The target is a Rieske domain-containing protein from Cohnella.

Target sequence: MSEQWNRHEVCAEGELLPGMRKVITIRKQEVVVLNVDGQLYAIQNRCPHMGVPLEYGAVCGTMVPSEPGSHVYGCHNMIIKCPLHGWEYSLESGQNIFALEKVKIRTYKVNVDDNTVYVLTPIR

Starting antibody Fv, numbered sequentially along each chain: VH: QVQLVQSGAEVKKPGSSVKVSCKASGGSFDDYVDSWVRQAPGQGLEWMGGIAHMYGEINYAQKFQGRVTITADESTSTAYMELSSLRSEDTAVYYCARSNNYDYDGGLDVWGKGTTVTVSS VL: QSVLTQPPSVSAAPGQKVTISCSGSSSNSKYDAESWYQQLPGTAPKLLIYDYTERLSGIPDRFSGSKSGTSATLGITGLQTGDEADYYCGTSDSVLGIFQVFGGGTKLTVL

All structures and binding outcomes here are computed predictions, not measurements.

## Round 1

Are heavy-chain D to W at position 31 and Y to V at position 102 predicted to hold the target more firmly?

No, less firmly. In the parent sequence, D31 forms a salt bridge with target R106, while Y102 lies against target R106, Y108, T121 and P122. Losing these contacts may be the cause, but the variant cannot be placed reliably.

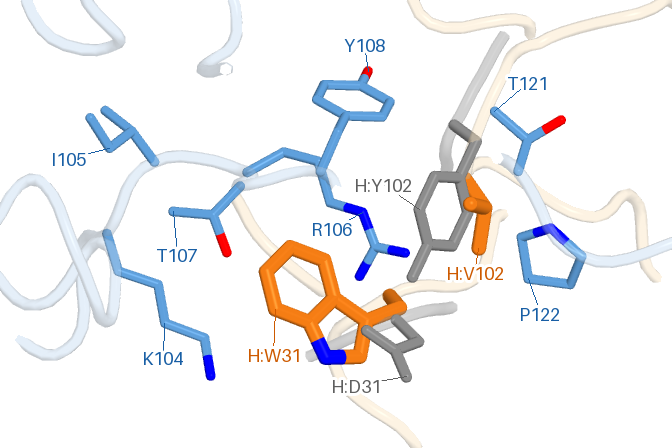
Heavy-chain D31 to W and Y102 to V near target R106 and Y108, with old side chains gray, new ones orange and target residues blue. Dashes in these pictures mark polar contacts in a single prediction; a bond that most other predictions lack is treated as absent in the text.

## Round 2

Do heavy-chain Y to E at position 55 and light-chain L to G at position 96 damage predicted binding?

They don't; it is stable, and the parent sequence stays. E55 keeps target P48 but loses Q44, while G96 grazes target R46. Gains elsewhere, including a salt bridge from heavy-chain E57 to target R46, may offset the losses.

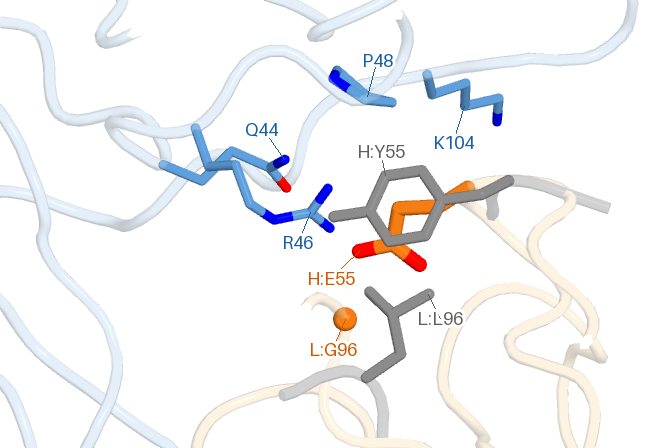
Heavy-chain Y55 to E and light-chain L96 to G near target Q44, R46 and P48.

## Round 3

Is heavy-chain Y to G at position 104 bad news for modelled binding?

No, it's good news, and the replacement is kept. The tyrosine in this CDR-H3 position rests on target Q29, whereas glycine only brushes K28 and Q29. Contacts don't explain the gain; glycine's flexibility may let the loop settle better.

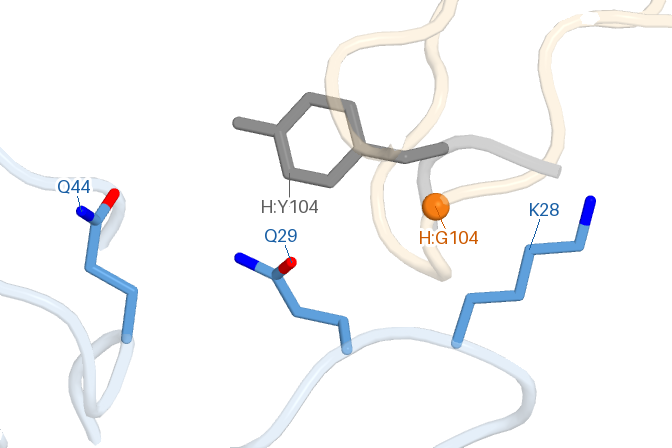
Heavy-chain Y104 to G near target K28 and Q29.

## Round 4

Before I order heavy-chain D to S at position 31, Y to T at position 102 and G to M at position 104, are they expected to hurt binding?

Yes, badly. No dependable bound model emerges. Serine lacks the charge D31 offers target R106, threonine probably cannot cover target Y108 and P122 as Y102 does, and methionine may constrain the loop. Their effects cannot be separated.

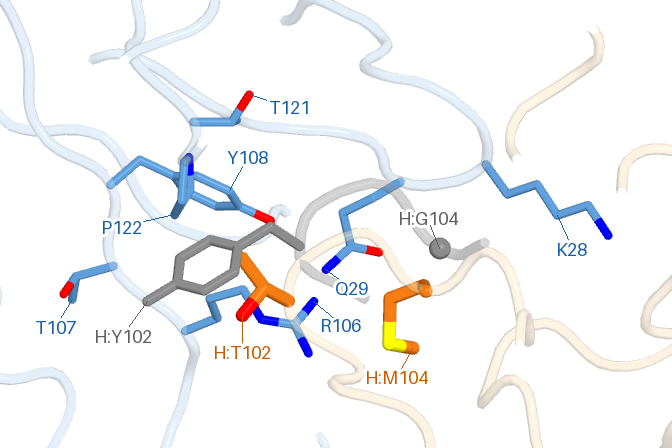
Heavy-chain Y102 to T and G104 to M near target Q29, R106 and Y108.

## Round 5

Is predicted binding worse with heavy-chain D to A at position 30 and D to N at position 103, plus light-chain D to N at position 51?

Yes, far worse. In the parent sequence, D30 pairs with target K104, D103 with target R27 and R124, and D51 with target R27. The variant's placement is uncertain, but removing three negative charges plausibly weakens attraction to this basic surface.

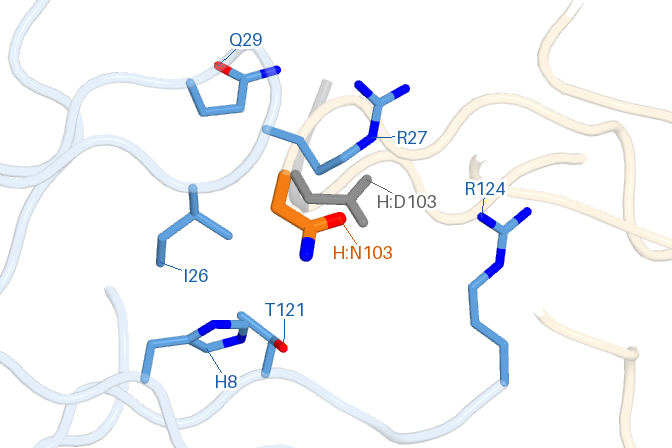
Heavy-chain D103 to N near target R27 and R124.

## Round 6

Do heavy-chain G to A at position 104 and light-chain L to M at position 56 tighten the predicted grip?

No, they loosen it. A104 leans on target Q29, and M56 meets target R124 as leucine does. However, heavy-chain M54 loses its backbone hydrogen bond to target K104. Together with round 3, this suggests that position 104 prefers glycine, though M56 may contribute.

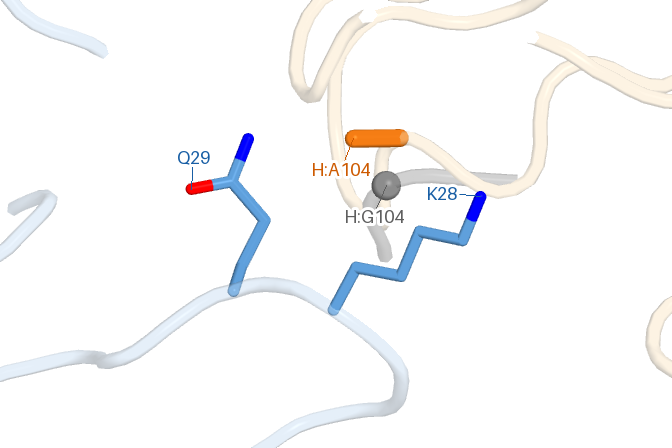
Heavy-chain G104 to A near target K28 and Q29.

## Round 7

Do heavy-chain G to Y at position 107 and D to T at position 109 damage computed binding?

They do; it suffers. At target R124, the backbone hydrogen bond from G107 gives way to tyrosine packing, and the D109 salt bridge to a faint threonine contact. Packing here seems a poor substitute for those polar bonds.

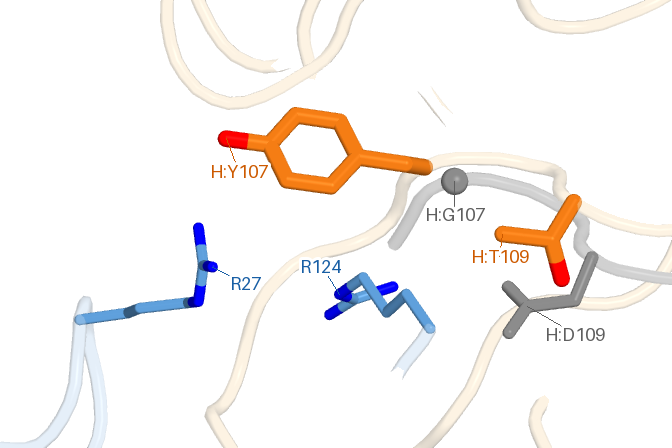
Heavy-chain G107 to Y and D109 to T near target R27 and R124.

## Round 8

Are heavy-chain D to T at position 31 and light-chain E to V at position 34 bad news for predicted binding?

Yes, they are. D31 and E34 form salt bridges with target R106 and K28 respectively, whereas T31 hardly reaches R106 and V34 has no lasting contact. Heavy-chain D103 also loses its bridge to target R27. Poorer charge pairing is a likely cause.

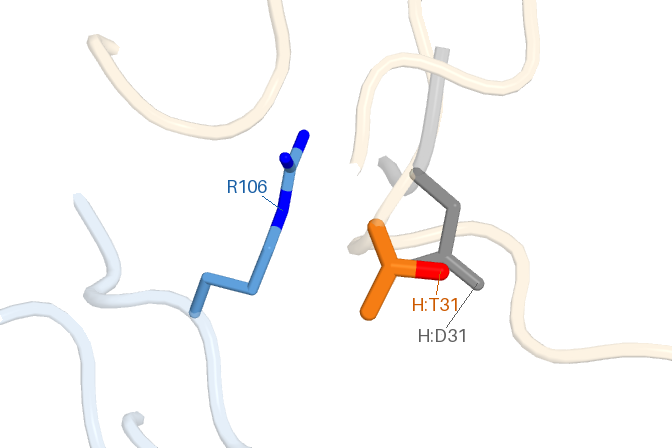
Heavy-chain D31 to T near target R106.

## Round 9

Before heavy-chain D to R at position 103 and light-chain Y to V at position 50 go on the order sheet, do they hurt modelled binding?

Yes, severely. The complex cannot be modelled with confidence. Arginine may repel target R27 and R124, the partners of D103, and valine may be too short to support R124 as the framework residue Y50 does.

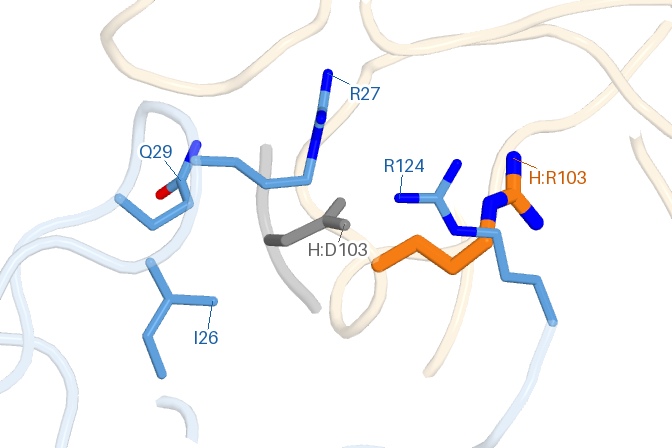
Heavy-chain D103 to R near target R27 and R124.

## Round 10

Is a variant with heavy-chain Y to S at position 55, N to P at position 101 and D to W at position 103 expected to bind worse?

No, far better, and it becomes the parent sequence. S55 keeps target P48 but releases Q44, and P101 rests on target R106, which asparagine only skims. W103 trades aspartate's salt bridges for packing against target I123 and R124 and a hydrogen bond to the backbone of target P122.

Burying a large ring and stiffening the loop with proline may outweigh the lost bridges, including those of heavy-chain D30 and D31, but no single replacement can be credited.

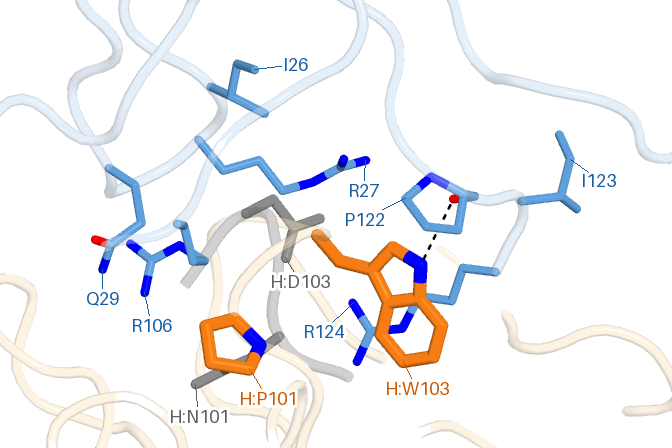
Heavy-chain D103 to W and N101 to P near target R106, P122, I123 and R124.

## Round 11

Do heavy-chain M to F at position 54 and light-chain V to G at position 95 leave the target more firmly bound in the prediction?

No, far less firmly. M54 nestles against target K104, I105 and R106, while F54 retains only the backbone bond to K104. G95 exchanges valine's contact with target R46 for a hydrogen bond to target Q29. A rigid ring may fit poorly where flexible methionine adapts.

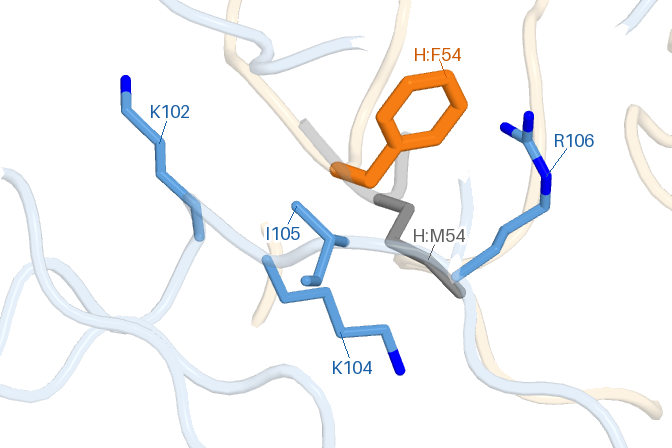
Heavy-chain M54 to F near target K104, I105 and R106.

## Round 12

Is predicted binding damaged by heavy-chain Y to F at position 102, with light-chain D to N at position 51 and L to P at position 96?

It is; binding suffers. F102 preserves the ring contacts but, lacking a hydroxyl, loses the hydrogen bond to the backbone of target T107. N51 turns a salt bridge with target R27 into a hydrogen bond, and P96 largely withdraws from target R46. Any of these could matter.

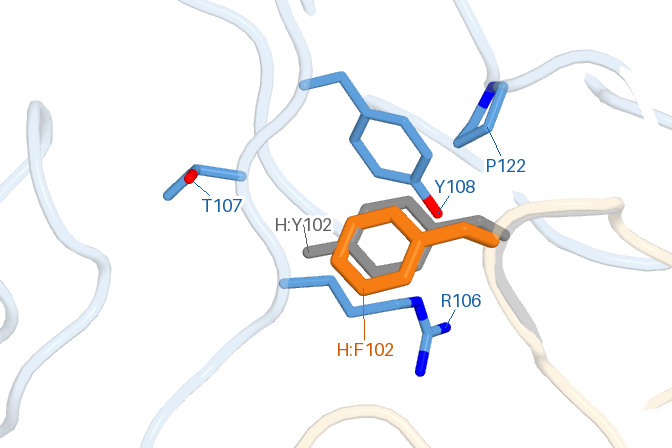
Heavy-chain Y102 to F near target R106, T107 and Y108.

## Round 13

Are light-chain T to V at position 91 and G to L at position 97 bad news for computed binding?

No, they're good news, and both are kept. In CDR-L3, V91 gives up threonine's hydrogen bond to target K28. L97 covers target K28 and Q29, where glycine scarcely reaches Q29, and this added packing may more than repay the lost bond.

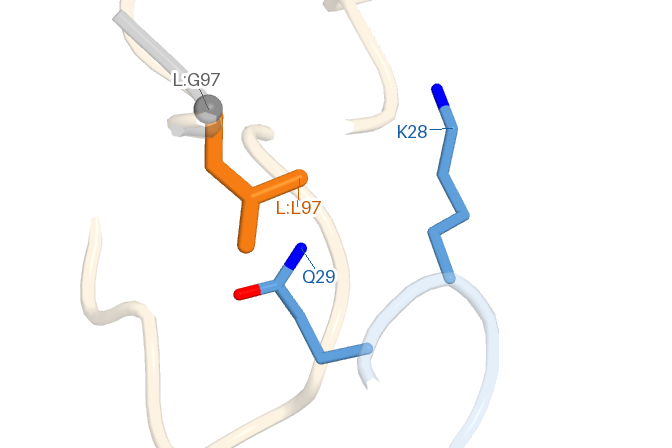
Light-chain G97 to L near target K28 and Q29.

## Round 14

Before I order heavy-chain D to E at position 109, with light-chain S to W at position 92 and L to Q at position 96, are they predicted to hurt binding?

Yes, greatly. E109 keeps the charge yet loses the salt bridge to target R124, suggesting that geometry matters. W92 gains packing against target R27 and K28 but sacrifices serine's side-chain bond to K28. Q96 leaves target R46, and heavy-chain P101 and Y102 also lose contacts.

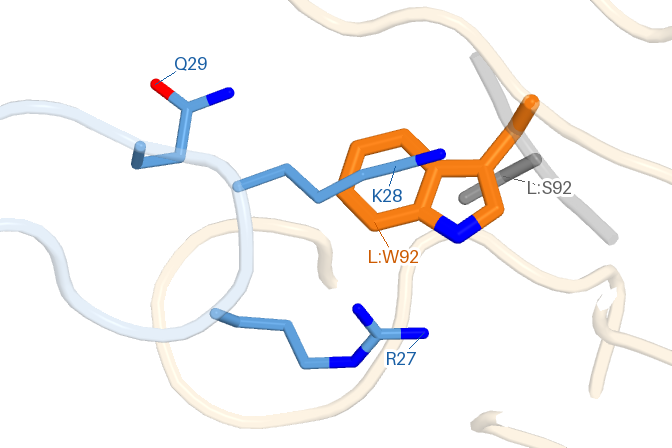
Light-chain S92 to W near target R27 and K28.

## Which design comes out best?

The round 13 design, which carries the replacements from rounds 3, 10 and 13, is predicted to bind far better than the start.

Its sequence: VH: QVQLVQSGAEVKKPGSSVKVSCKASGGSFDDYVDSWVRQAPGQGLEWMGGIAHMSGEINYAQKFQGRVTITADESTSTAYMELSSLRSEDTAVYYCARSNPYWGDGGLDVWGKGTTVTVSS VL: QSVLTQPPSVSAAPGQKVTISCSGSSSNSKYDAESWYQQLPGTAPKLLIYDYTERLSGIPDRFSGSKSGTSATLGITGLQTGDEADYYCGVSDSVLLIFQVFGGGTKLTVL

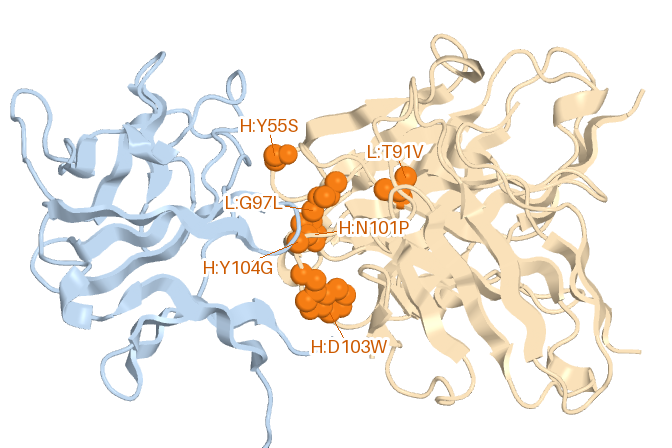
The final complex, with the target pale blue, the binder pale orange and side chains that differ from the start as orange spheres.

## What does this target want from a binder?

The predictions favor acidic side chains facing its basic residues: light-chain E34 at target K28, light-chain D51 and heavy-chain D105 at target R27, heavy-chain D105 and D109 at target R124, and heavy-chain E57 at target R46.

They also favor close packing. Along target K104 to Y108, the heavy chain supplies flexible M54, compact P101 and hydroxyl-bearing Y102, while its large W103 meets target P122 to R124. Heavy-chain G104 bonds to the backbone of target K28, beside small, polar light-chain S92. Nonpolar light-chain L96 covers target R46, and L97 covers target K28 and Q29.

Most replacements come in groups, so the warnings are tentative. The predictions discourage removing acids without compensating contacts, adding positive charge near target R27 and R124, losing the ring at heavy-chain 102, and adding bulk at heavy-chain 54 or 104 or light-chain 92.